A phenylalanine just past a pair of prolines, near the very end of the chain, is the most distinctive residue of this site. The target is a MoaD/ThiS family protein from Winogradskyella, and the binder is a 125-residue nanobody, numbered sequentially along the chain. No experiment stands behind what follows: the structures and the binding outcomes are all computed predictions.

Target sequence: MAVIKYYGAIAEAVKCSEEQMAVADLNISDCMALLKEKYNLHALEVSIALNQNLVEMDSTIKLTDSDEIALLPPFAGG

Starting nanobody: DVQLVESGGGLVNPGGSLRLSCAASGRTISTDIVGWFRQAPGKEREFVVAIIDEDFSLDAVSLEGRFTISRDNAKNTVYLQINSLRPEDTAVYYCASQRNDYYKFGFRLEDFPYWGQGTLVTVSS

That phenylalanine is target F75, in a tail running from P73 to G77. The site also includes strand residues Y7, A70 and L72, a loop from Q52 to L54, and G8 with the helix that follows it. At the start, the binder's CDR2 covers Y7 and the Q52 loop, while framework F47 touches target L54 and F75. CDR3 reaches from the helix to the tail. Each mutant is built on the best design so far and compared with it.

The predicted binding outcome for S57H is a wash. Serine and histidine at this CDR2 position both only graze target Q52, so the ring adds no real contact. Serine stays.

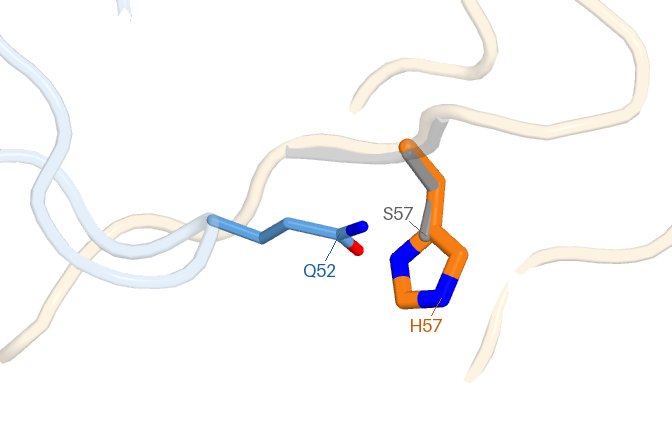
S57H beside target Q52, with the old side chain gray, the new one orange and target residues blue, as in all the close-ups. Only one of the repeated predictions is pictured each time, with dashes for its possible hydrogen bonds; the text goes by what most predictions agree on, which may be fewer bonds.

Were the binder to take on D59S, the expected result would be better binding. Both residues hydrogen-bond, backbone to backbone, with target Q52 and L54, and serine adds a hydrogen bond to N53. That bond may help, as may removing a charge from beside a neutral loop. D59S is carried forward.

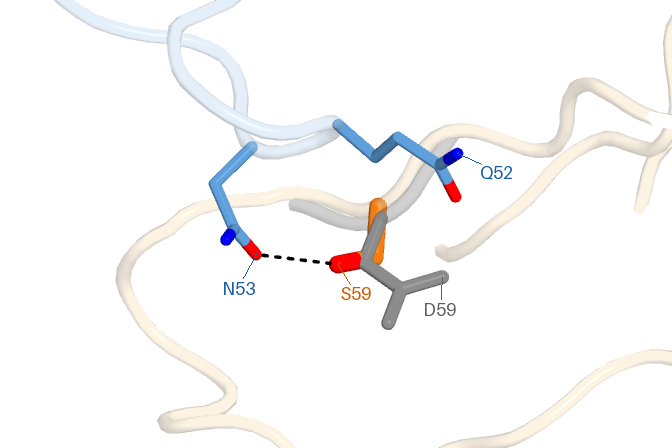
D59S with target Q52 and N53.

The S59D+L109P mutant is predicted to perform worse than the best design so far. The restored aspartate makes none of serine's hydrogen bonds to the target's Q52 loop, and the proline in CDR3 largely loses leucine's contact with target A76. Binder F107 also loses its backbone bond to A76, and R108 its salt bridge to target E45, despite new bonds forming elsewhere. The reversion probably costs something, and proline may distort the loop as well. Neither is kept.

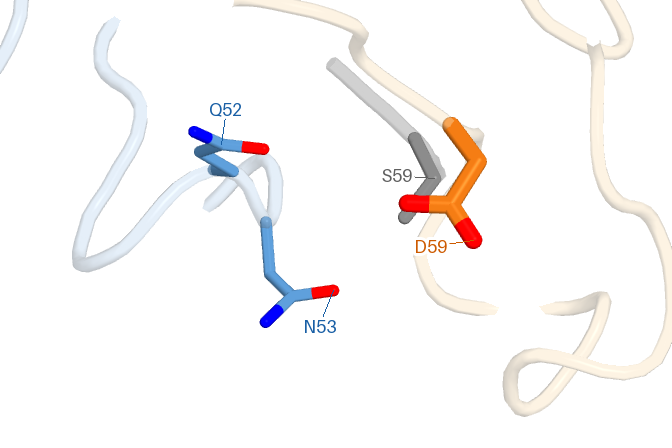
S59D with target Q52 and N53.

For S59G+R108M, the computed outcome is a draw. Glycine gives up the hydrogen bonds to the target's Q52 loop. Methionine trades the E45 salt bridge for broader nonpolar contact along target P74, F75 and A76. A loss in one place could be cancelling a gain in the other, but the pair cannot show that, and the design stays as it is.

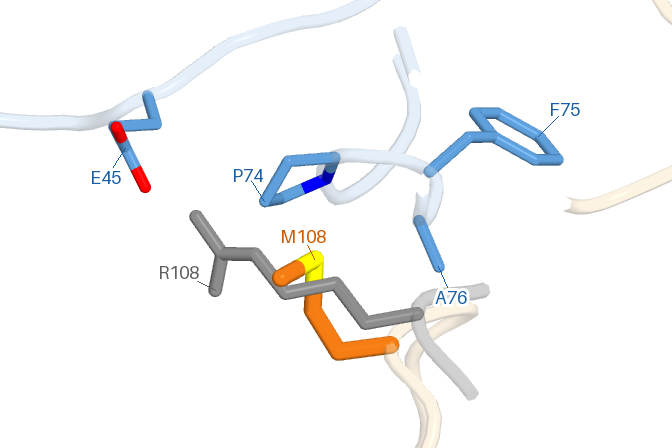
R108M with target E45, P74, F75 and A76.

With F105Y, we would expect no change in binding. Either ring at this CDR3 position lies against target Y7, G8 and P73. The hydroxyl adds a hydrogen bond to the G8 backbone, which perhaps only repays the cost of shedding its water. Phenylalanine stays.

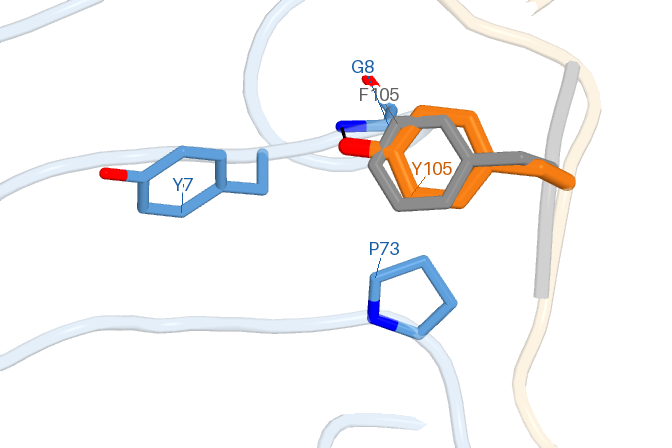
F105Y with target Y7, G8 and P73.

Against the target, D55Q+Y103D does worse in the prediction. Binder position 55, in CDR2, only skims target Q52 either way. In CDR3, Y103 covers target G8, A11 and E12 and makes a backbone bond with A9. Aspartate loses all of this and puts a negative charge near E12, making it the likelier culprit. Both are dropped.

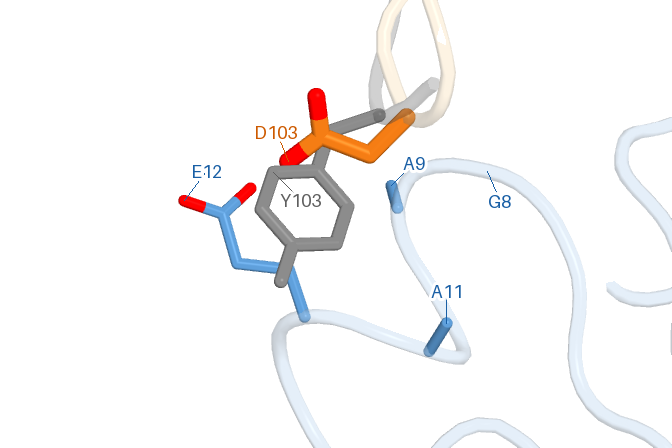
Y103D with target G8, A9, A11 and E12.

L58Y+Y103P comes out as a predicted loss. In CDR2, L58 touches target Q52, L54, L72 and F75. Tyrosine leaves L54 and F75, reaches A49 and A70, and hydrogen-bonds to target Y7, while binder F56 is displaced from Y7 toward K5. Proline at 103 keeps the backbone bond to target A9 but uncovers A11 and E12. Either mutation could be responsible, and neither is kept.

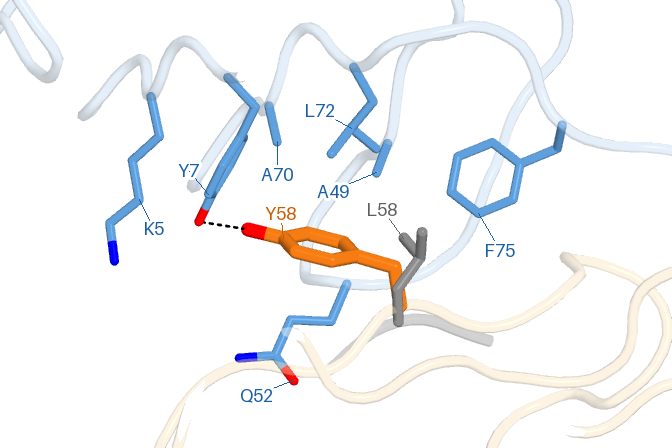
L58Y with target K5, Y7, A49, Q52, A70, L72 and F75.

Taking on L58W alone would be expected to weaken binding. Tryptophan touches the same target residues as leucine, and binder F56 even gains contact with target E68, so the contacts do not explain the loss. Crowding by the large ring is one possibility. Leucine stays.

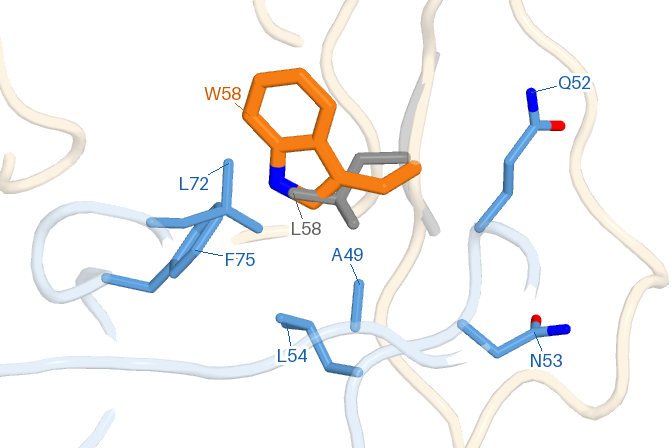
L58W with target A49, Q52, N53, L54, L72 and F75.

The L58V+R108L mutant performs far better than the best design so far in the model. Valine keeps only target L54 and F75. Leucine at 108 gives up the salt bridge to target E45 and lies against P74 and F75. Binder S59 also loses its bond to N53, so neither polar link is indispensable. Compact hydrophobic side chains plausibly fit better around the nonpolar tail, though the credit cannot be divided. Both are carried forward.

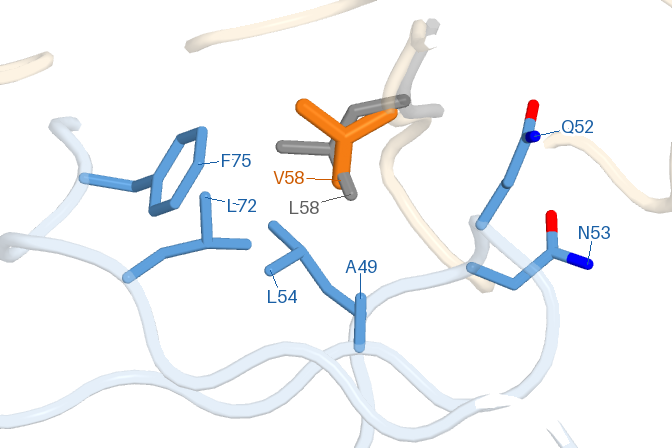
L58V with target A49, Q52, N53, L54, L72 and F75.

The predicted verdict on F56H+Y102L is a loss. In CDR2, F56 rests against target Y7, Q52 and A70, whereas histidine leaves them to hydrogen-bond with K5. Binder position 102, in CDR3, makes only glancing contact before and after. Uncovering the patch around target Y7 seems the likelier cost, and both are dropped.

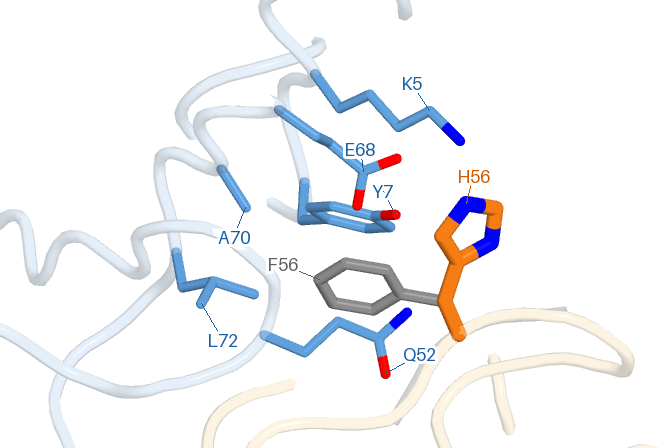
F56H with target K5, Y7, Q52, E68, A70 and L72.

Were the binder to adopt G106L, the expected result would be a large loss of binding. Like glycine, leucine at this CDR3 position hardly reaches target P73 and P74. Nearby contacts shift, with binder L108 coming off target F75. Glycine can adopt backbone angles that other residues find costly, and the loop may depend on that. It stays.

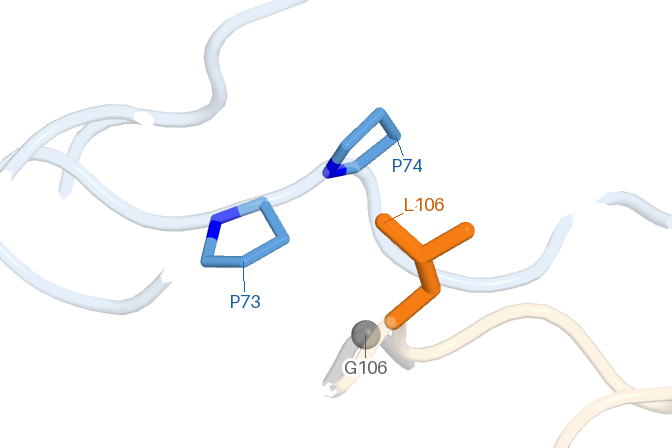
G106L with target P73 and P74.

F56I+S57T is modelled as binding worse than the best design so far. Isoleucine holds on to target Y7 but loses Q52 and A70. Binder S57 by now hydrogen-bonds to target Q52, and threonine keeps that link and adds a backbone bond. The lost ring coverage presumably outweighs the extra bond, and neither mutation is kept.

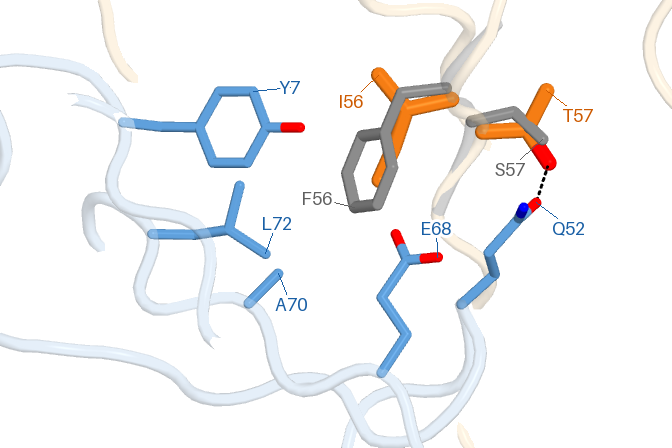
F56I+S57T with target Y7, Q52, E68, A70 and L72.

For F56Y+Y102G, the predicted outcome is about even. Tyrosine preserves the ring's contacts with target Y7, Q52 and A70 and extends to K5 and E68. Glycine at 102 is as marginal to the interface as the tyrosine it replaces. This suggests that the side chain at 102 matters little, which points back to histidine at 56 in the earlier pair. The design is unchanged.

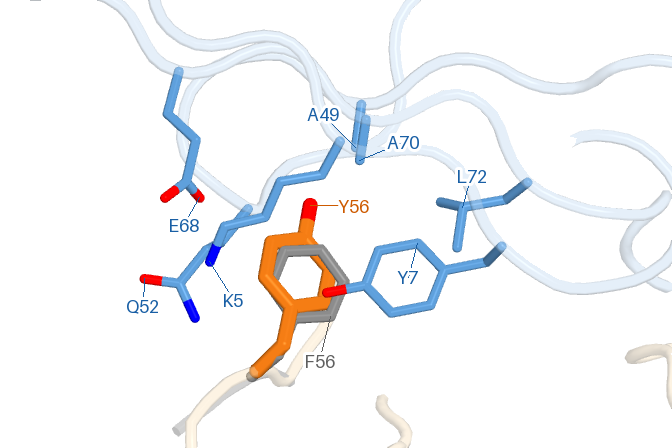
F56Y with target K5, Y7, A49, Q52, E68, A70 and L72.

Adopting F105W+F107L would bring a predicted improvement in binding. Tryptophan covers the same target Y7, G8 and P73 with a broader ring. Leucine at 107 lets go of P73 but keeps F75 and the backbone bonds to P74 and A76. Binder F56 and V58 both gain target L72, with V58 leaving F75. The smaller residue may make room for the larger one, but neither is tested alone. Both are carried forward.

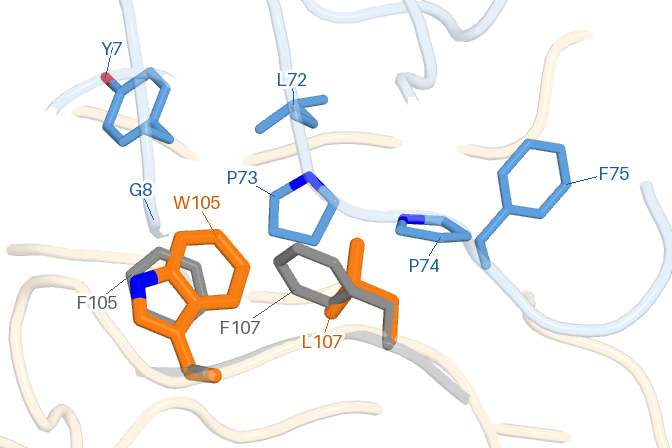
F105W+F107L with target Y7, G8, L72, P73, P74 and F75.

The G106Y mutant fares worse in the prediction. Tyrosine makes real contact with target P73 and P74, which glycine only brushes, and rings often sit well against prolines. That it still loses, as leucine does, supports the idea that the loop's shape needs glycine here. G106 stays.

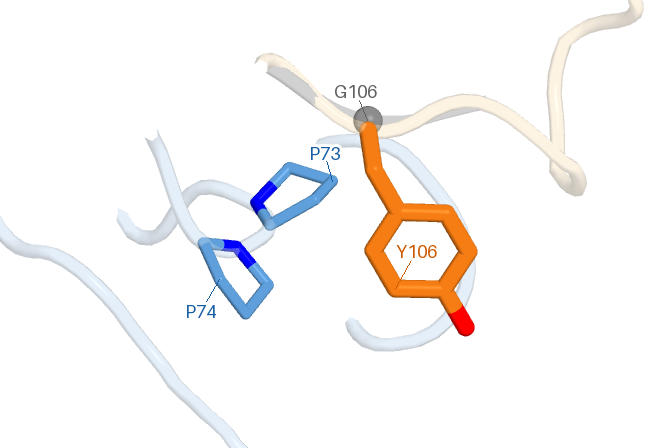
G106Y with target P73 and P74.

The computed outcome for L108S is a loss. Serine retains the backbone bond that leucine now makes with target P74, but loses the side-chain contact with P74 and F75. This single mutation is good evidence that nonpolar contact at 108 contributes, so leucine stays.

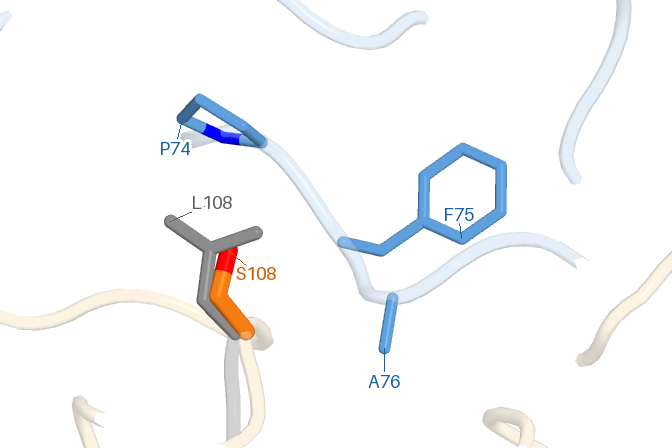
L108S with target P74, F75 and A76.

With F56L+G106F, the binder would be expected to bind far worse. Leucine at 56 keeps target Y7 and A70 but loses Q52 and L72. Phenylalanine at 106 settles against target P73 and P74, while framework F47 loses a backbone bond it has acquired with target A76. Both mutations resemble earlier unfavorable ones, so both may contribute, and neither is kept.

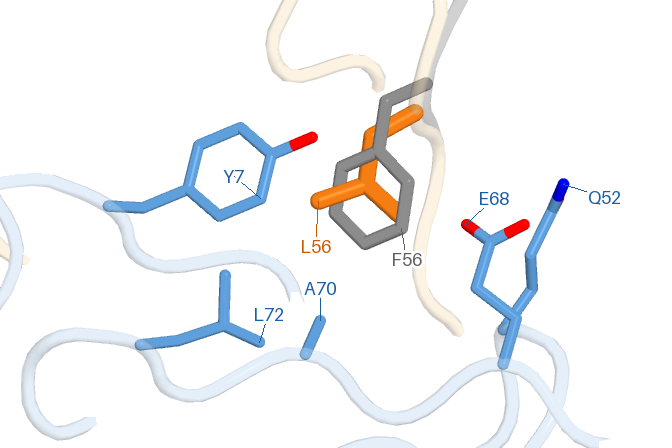
F56L with target Y7, Q52, E68, A70 and L72.

L107I is predicted to perform far worse than the best design so far. Isoleucine still touches target F75, but the backbone bonds to P74 and A76 disappear, as does binder F47's bond to A76. Isoleucine branches right next to the backbone, unlike leucine or phenylalanine, and probably pushes this stretch out of alignment with the tail. Leucine stays.

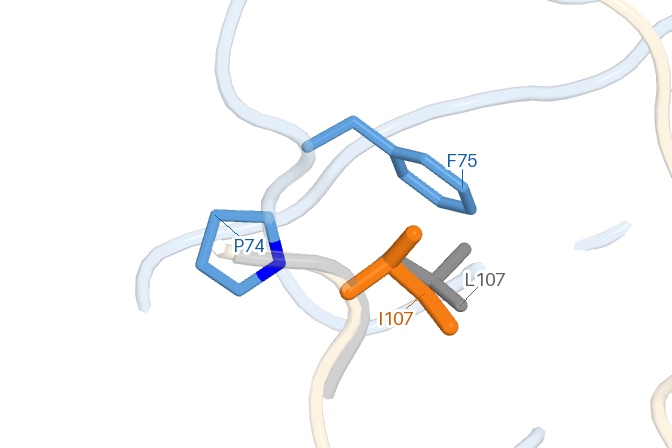
L107I with target P74 and F75.

The predicted result for S59N is a wash. Asparagine keeps the backbone bonds with target Q52 and L54 and adds a further bond to the Q52 backbone, with no apparent benefit. Serine stays.

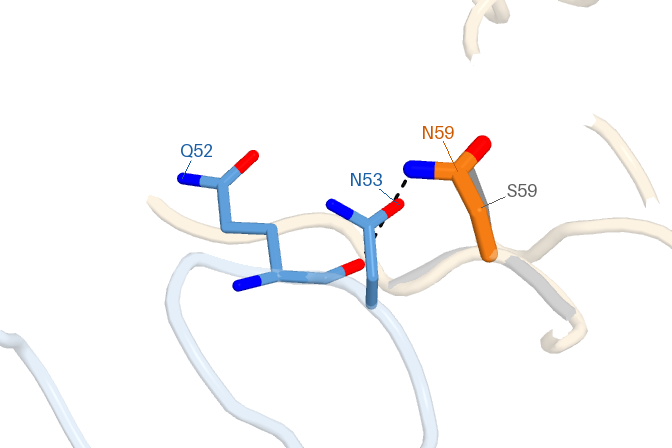
S59N with target Q52 and N53.

The best design overall is therefore D59S+L58V+R108L+F105W+F107L. It is predicted to bind far better than the starting nanobody, and its interface is modelled with confidence.

Final nanobody: DVQLVESGGGLVNPGGSLRLSCAASGRTISTDIVGWFRQAPGKEREFVVAIIDEDFSVSAVSLEGRFTISRDNAKNTVYLQINSLRPEDTAVYYCASQRNDYYKWGLLLEDFPYWGQGTLVTVSS

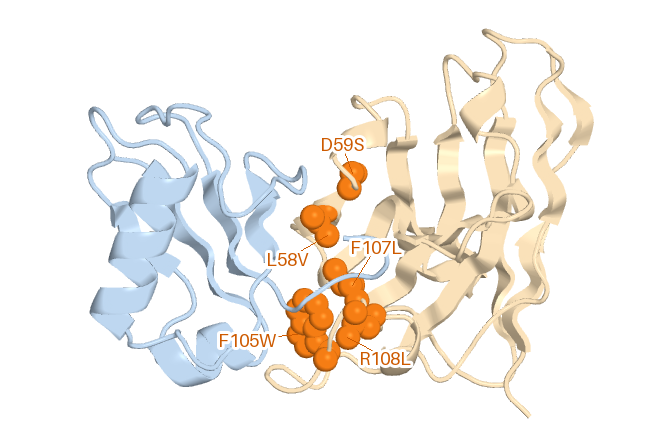
The final complex, with the target pale blue, the binder pale orange and the side chains that differ from the start as orange spheres.

So what does this target want? Along its tail, the predictions favor backbone pairing supported by nonpolar side chains. That means leucine at binder 107 and 108 against target P74 and F75, L109 against A76, and framework F47 against L54 and F75. Keep glycine at 106, and avoid isoleucine at 107 or serine at 108. The salt bridge to target E45 can be given up.

Around target Y7 and the helix, the predictions favor aromatic rings: phenylalanine or tyrosine at binder 56, tyrosine at 103, and an aromatic at 105, with tryptophan alongside L107 in the best combination. Histidine, isoleucine and leucine at 56, and aspartate or proline at 103, all appear in mutants predicted to bind worse, though always with a second mutation.

At the target's Q52 loop, they favor a compact hydrophobic residue at binder 58, avoiding bulky rings, and a neutral residue such as serine or asparagine at 59, with its backbone paired to Q52 and L54. An extra hydrogen bond or a longer list of contacts is often not enough to improve predicted binding, so preserve the backbone pairing and choose side chains that fit around it.